Target, the CRISPR type III-B protein Cmr5 from Methanocella: MYSTTKELSRYRDLIIRDAVNRFRGAAYFAGKGQPPEDIAHAVCEGLMDLLMEPSQARDVATVRRYMEWLYNLIRKEGKKTDTTIRFLDEFEEIITRRLDNKQDAEVDVFFEICREIVENKHKQLIGKP

Starting antibody Fv: VH: QVQLQESGPGLVAPSQSLSITCTVSGFPLSKIYANWVRQPPGKGLEWLGMIGRHGGTDYNSALKSRLSISKDNSKSQVFLKMNSLHTDDTARYYCARIENGALAYWGQGTTLTVSS VL: DIVLTQSPASLSASVGETVTITCRASGNVNSLLAWYQQKQGKSPQLLVYYADKLADGVPSRFSGSGSGTQYSLKINSLQPDDFGSYYCQHEYGGKLTFGGGTKLEIK

The site is mostly helical and highly charged. The heavy chain meets an acidic patch around target Glu92, Glu93, Asp104 and Asp108, along with Thr96, Arg97 and the loop from Leu99 to Asn101. The light chain covers the target helix running through Tyr11, Leu14, Arg17 and Asn21, and reaches target Arg97 and Arg98.

All structures and binding changes here are computed predictions, not experimental observations. Numbering is sequential along each chain, and "the template" means the best design so far.

In silico, the heavy-chain p.Glu99Gln variant's affinity improves over the starting design, making it the template. In CDR-H3, the glutamate rests against target Asp100 and hydrogen-bonds to the backbone of target Asn101. Glutamine keeps both partners, now bonding to Asn101 itself. It also removes a negative charge beside an aspartate, though these small differences do not establish the cause of the gain.

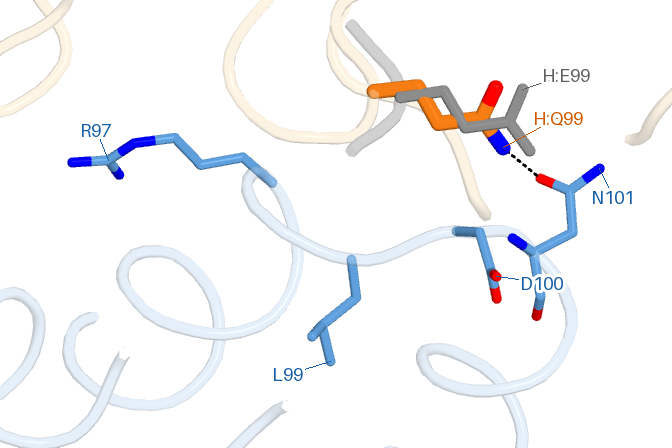
Heavy-chain p.Glu99Gln, with the old side chain in gray, the new one in orange, and target Arg97, Leu99, Asp100 and Asn101 in blue. The close-ups each come from a single predicted structure, whose polar contacts are dashed; the text goes by what most predictions agree on, which may be fewer bonds.

Against the target, the light-chain p.Asn30Asp form is predicted to perform better than the template. This CDR-L1 residue touches target Leu14 either way, but aspartate adds a salt bridge to target Arg17. Gaining a complementary charge with almost no change in shape probably explains the benefit, and the mutation is kept.

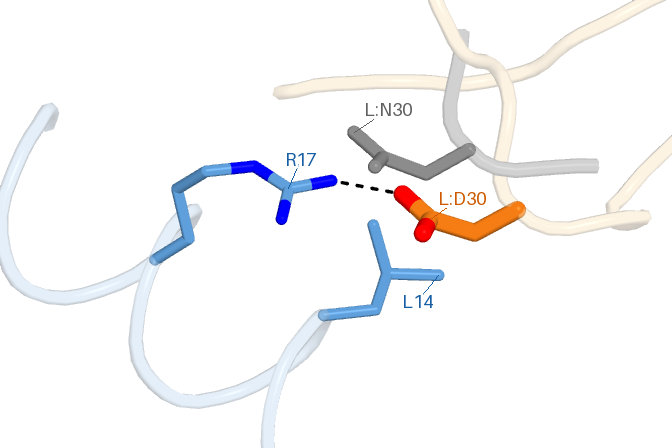
Light-chain p.Asn30Asp beside target Leu14 and Arg17.

Heavy-chain p.Tyr33Phe renders the antibody a far weaker binder in the model. The CDR-H1 tyrosine lies against target Glu93, Thr96 and Arg97 and hydrogen-bonds to the threonine. Phenylalanine preserves the packing but lacks the hydroxyl for that bond, which suggests that a ring alone is insufficient on this polar surface. The template is unchanged.

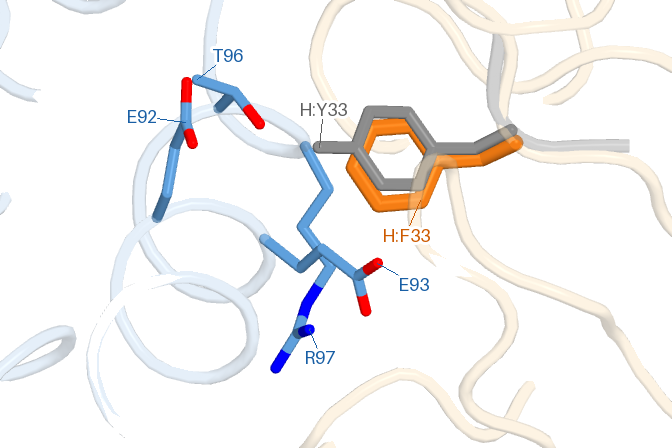
Heavy-chain p.Tyr33Phe with target Glu92, Glu93, Thr96 and Arg97.

With heavy-chain p.Asp58Gln, the antibody is expected to bind less readily. The CDR-H2 aspartate forms a salt bridge with target Arg22, whereas neutral glutamine only grazes it. Losing the charge pair is the likely cost, and aspartate stays.

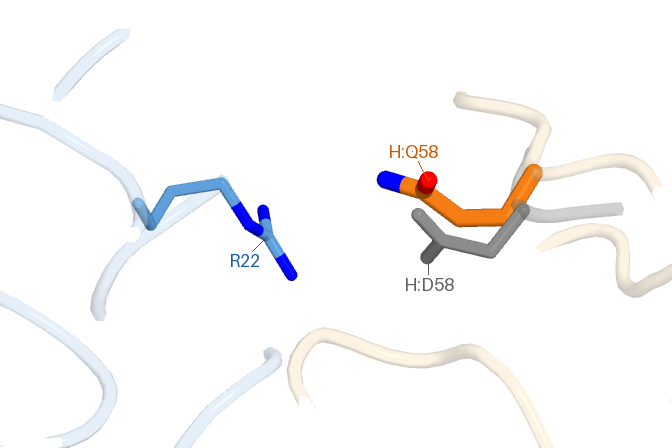
Heavy-chain p.Asp58Gln beside target Arg22.

As a result of heavy-chain p.Tyr33His, predicted affinity increases. The smaller ring still packs against target Glu93 and Arg97 and, unlike phenylalanine, hydrogen-bonds to target Thr96. Nearby, the backbone of heavy-chain Gly55 gains a bond to target Glu93. Histidine may therefore supply the polar contact while letting CDR-H2 settle closer. This design becomes the template.

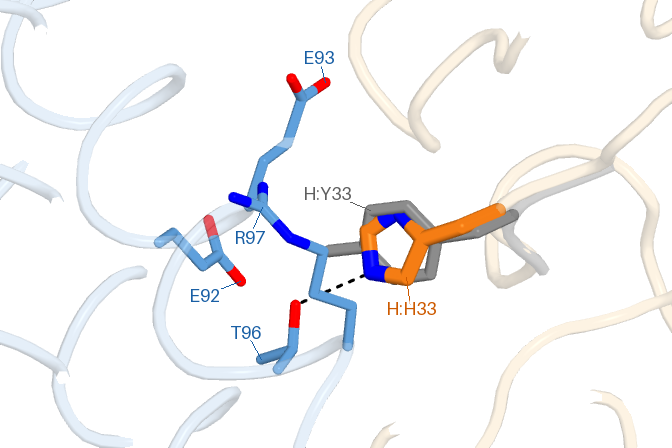
Heavy-chain p.Tyr33His with target Glu92, Glu93, Thr96 and Arg97.

In CDR-H2, heavy-chain p.Gly55Pro weakens modelled binding. The glycine's backbone bond to target Glu93 disappears, and proline hardly reaches that residue. Proline has no amide hydrogen to donate and restricts the shape of a turn, either of which could account for the decline. Glycine is retained.

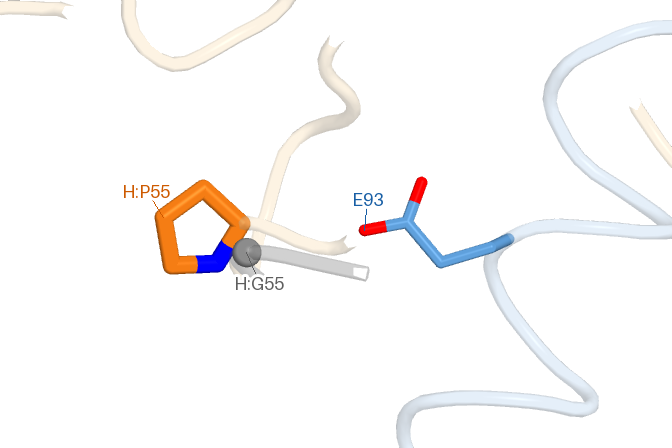
Heavy-chain p.Gly55Pro beside target Glu93.

In silico, the affinity of heavy-chain p.Arg53Lys + light-chain p.Lys53Arg improves over the template. In CDR-H2, lysine keeps the arginine's contact with target Thr96 and salt bridge to Asp104, loses a backbone bond to target Glu93, and pairs with Glu92. In CDR-L2, arginine remains near the like-charged target Arg10, but adds packing against target Tyr2 and a salt bridge to Glu7. Better charge pairing on either chain could be responsible, so neither mutation gets individual credit. Both are carried forward.

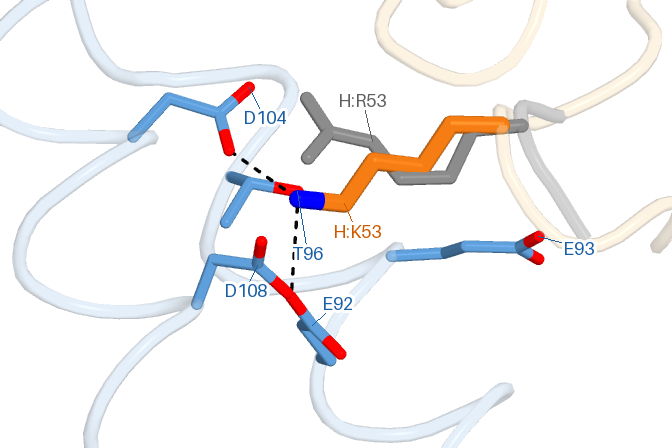
Heavy-chain p.Arg53Lys among target Glu92, Glu93, Thr96, Asp104 and Asp108.

Against the target, the heavy-chain p.His54Phe form is computed to perform on a par with the template. Both rings sit against target Asp89, Glu92 and Glu93, and the CDR-H2 backbone bond to Glu93 survives. The histidine's hydrogen bond to target Glu92 is lost, so it appears dispensable or compensated. The mutation is not adopted.

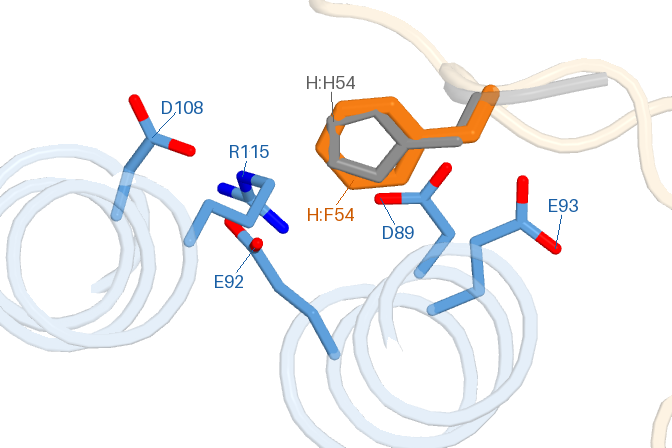
Heavy-chain p.His54Phe with target Asp89, Glu92, Glu93, Asp108 and Arg115.

Heavy-chain p.Gly101Ser makes predicted binding neither appreciably stronger nor weaker. This CDR-H3 position bonds to target Arg97 backbone to backbone, which serine can do too. There seems to be room for a small side chain but no reward for it, and glycine stays.

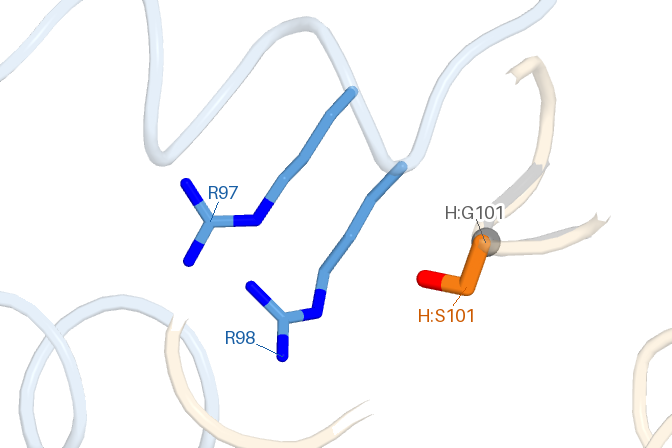
Heavy-chain p.Gly101Ser beside target Arg97 and Arg98.

Carrying heavy-chain p.Gln99Asp + light-chain p.Asn28Trp, the antibody is expected to bind much as before. The shorter aspartate loses the hydrogen bond to target Asn101 and only brushes target Arg97 and Leu99. In CDR-L1, the asparagine scarcely reaches target Arg17, and tryptophan finds no lasting contact. Neither position looks critical, although opposing effects could cancel. Neither mutation is kept.

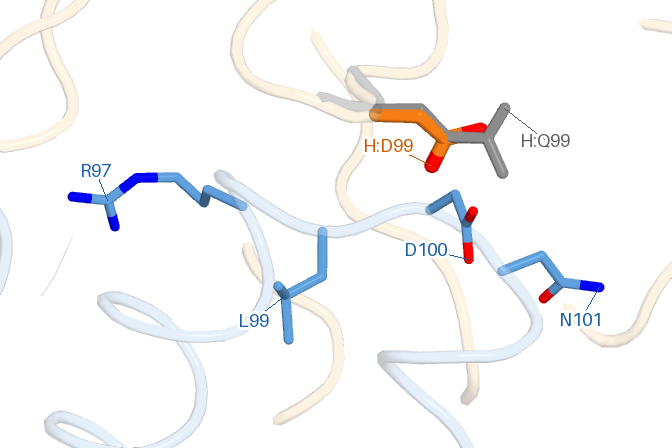
Heavy-chain p.Gln99Asp with target Arg97, Leu99, Asp100 and Asn101.

Following light-chain p.Leu32Ile, computed affinity holds. Either CDR-L1 side chain packs against target Leu14 and Arg98, so the position of the aliphatic branch apparently matters little. The template keeps leucine.

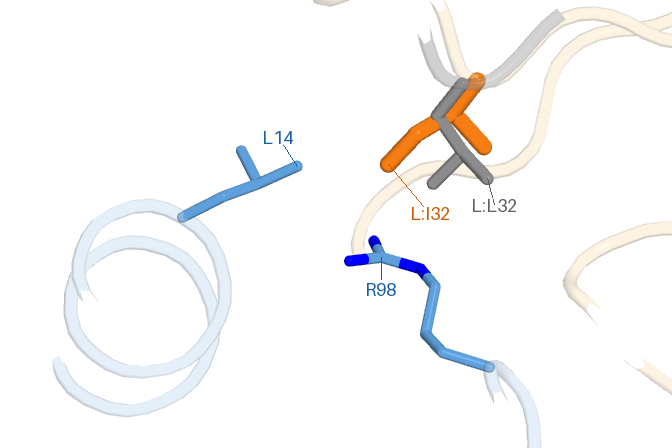
Light-chain p.Leu32Ile beside target Leu14 and Arg98.

In CDR-H3, heavy-chain p.Gln99Leu leaves predicted binding about as it is. Leucine exchanges the hydrogen bond to target Asn101 for packing against target Asp100 and Asn101. This suggests that the bond is replaceable, and it may not be why glutamine outranks the original glutamate. Glutamine remains in place.

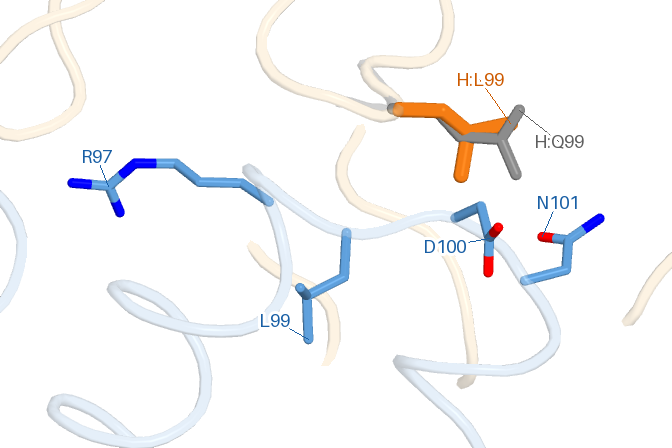
Heavy-chain p.Gln99Leu with target Arg97, Leu99, Asp100 and Asn101.

In silico, the affinity of light-chain p.Tyr50Trp + p.Glu91Tyr declines sharply relative to the template. Beforehand, the CDR-L2 tyrosine packs against target Tyr11 and bonds to the backbone of target Arg98, while the CDR-L3 glutamate forms salt bridges with target Arg97 and Arg98. The variant cannot be placed reliably on the target, so its contacts are unknown. Lost charge pairing and added bulk are both plausible causes, and the pair is discarded.

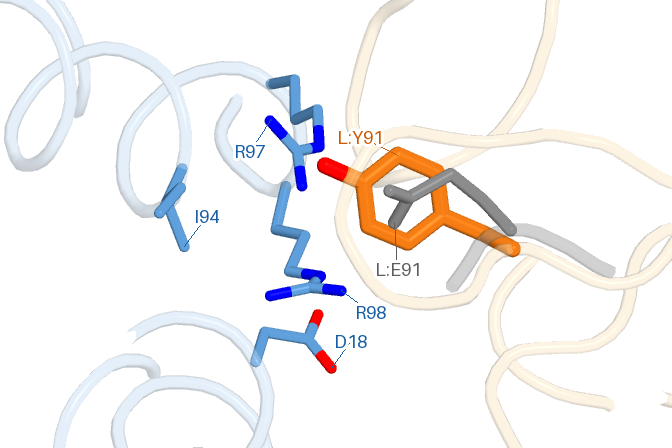
Light-chain p.Glu91Tyr, with the variant laid onto the template's pose, beside target Asp18, Ile94, Arg97 and Arg98.

Against the target, the heavy-chain p.Asn100Gln form is modelled as roughly level with the template. The CDR-H3 backbone keeps its bonds to the backbone of target Arg97 and Leu99. The longer side chain gives up a bond to the backbone of target Asp100 and extends its packing to target Arg98 and Leu99. The main chain probably does most of the work here, and asparagine stays.

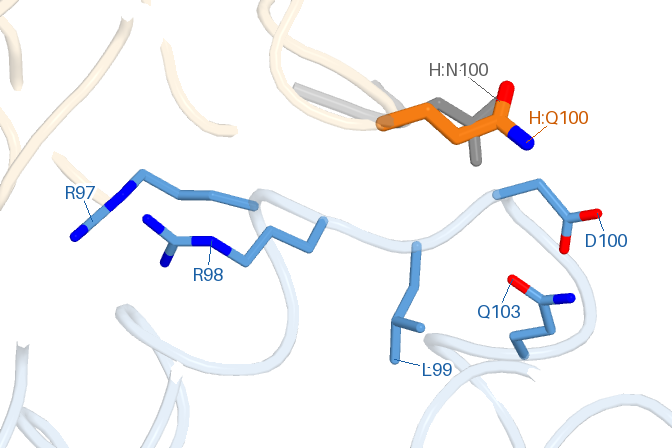
Heavy-chain p.Asn100Gln with target Arg97, Arg98, Leu99, Asp100 and Gln103.

Light-chain p.Glu91Thr + p.Tyr92Phe renders the antibody far weaker in predicted binding. CDR-L3 loses the glutamate's salt bridges to target Arg97 and Arg98, plus the tyrosine's packing against target Asp18 and hydrogen bond to Asn21. The antibody also shifts position, leaving threonine just grazing target Ile113 and phenylalanine against target Arg58, Val60 and Ile113. The original polar contacts may help anchor the loop, but the two mutations cannot be judged separately. Both are dropped.

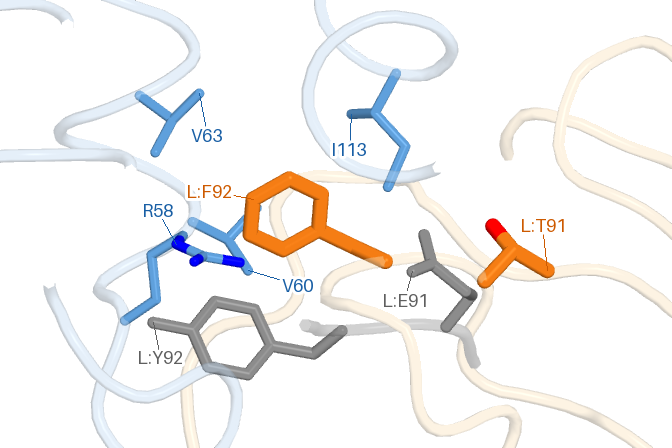
Light-chain p.Glu91Thr + p.Tyr92Phe, with the old binder laid onto the new pose, beside target Arg58, Val60, Val63 and Ile113.

With heavy-chain p.Gly52Asn, the antibody is predicted to bind much less readily. Glycine makes little contact with target Glu93, whereas asparagine packs against it and forms a hydrogen bond. Its CDR-H2 neighbours lose contacts, however: heavy-chain Met50 leaves target Arg97, heavy-chain Lys53 leaves target Thr96, and heavy-chain His54 loses its backbone bond to target Glu93. The added side chain probably disturbs the loop's fit by more than its own bond repays, and it is rejected.

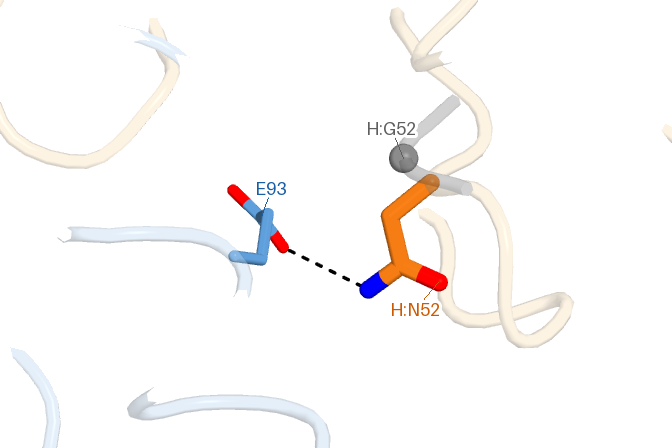
Heavy-chain p.Gly52Asn beside target Glu93.

After heavy-chain p.Ile98Trp, modelled affinity holds roughly steady. Tryptophan keeps this CDR-H3 position's packing against target Arg97 and adds a bond to that residue's backbone. Meanwhile, heavy-chain Asp58 loses its salt bridge to target Arg22, and heavy-chain Gln99 its bond to target Asn101. Gains and losses may offset each other, and isoleucine stays.

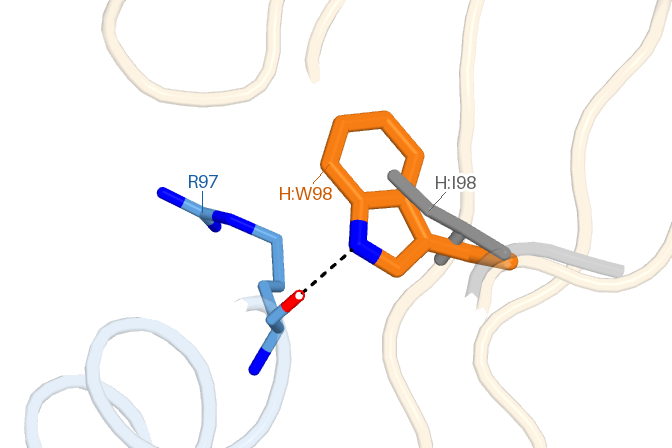
Heavy-chain p.Ile98Trp beside target Arg97.

The best design overall combines heavy-chain p.Tyr33His + p.Arg53Lys + p.Glu99Gln with light-chain p.Asn30Asp + p.Lys53Arg. It is predicted to bind far better than the starting antibody, and its interface is modelled with confidence.

Final Fv: VH: QVQLQESGPGLVAPSQSLSITCTVSGFPLSKIHANWVRQPPGKGLEWLGMIGKHGGTDYNSALKSRLSISKDNSKSQVFLKMNSLHTDDTARYYCARIQNGALAYWGQGTTLTVSS VL: DIVLTQSPASLSASVGETVTITCRASGNVDSLLAWYQQKQGKSPQLLVYYADRLADGVPSRFSGSGSGTQYSLKINSLQPDDFGSYYCQHEYGGKLTFGGGTKLEIK

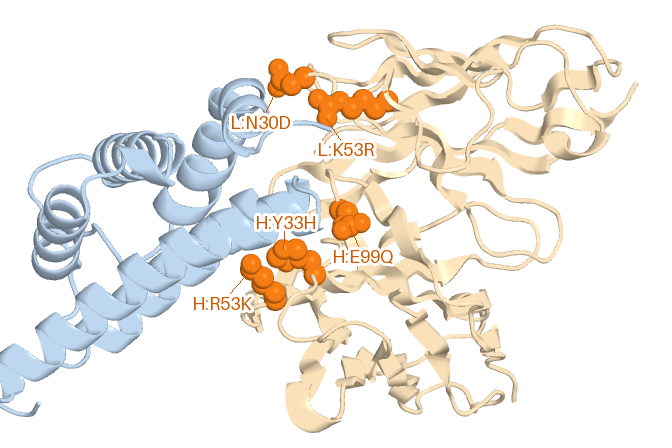
The whole final complex, with the target in pale blue, the binder in pale orange, and side chains that differ from the start as orange spheres.

For this face of Cmr5, the predictions favor charges matched patch by patch. That means acidic side chains at light-chain 30 for target Arg17, at heavy-chain 58 for target Arg22, and probably at light-chain 91 for target Arg97 and Arg98. Heavy-chain Lys53 and light-chain Arg53 are favored as a pair, the former facing target Glu92 and Asp104 and the latter target Glu7.

They also favor a ring at heavy-chain 33 that can hydrogen-bond to target Thr96, with histidine the best of those tried, and glycines at heavy-chain 52 and 55, where CDR-H2 closes around target Glu93. Glutamine or leucine suits heavy-chain 99. Heavy-chain 54, 98, 100 and 101 and light-chain 32 tolerate the tested substitutions, which preserve their packing or backbone bonds, but gain nothing from them.

The changes to avoid are a purely nonpolar ring at heavy-chain 33, crowding or stiffening the CDR-H2 turn, neutralizing heavy-chain Asp58, and replacing light-chain Glu91 together with light-chain Tyr50 or Tyr92. Judge any new contact alongside the ones it displaces, because an extra hydrogen bond can come with much weaker predicted binding.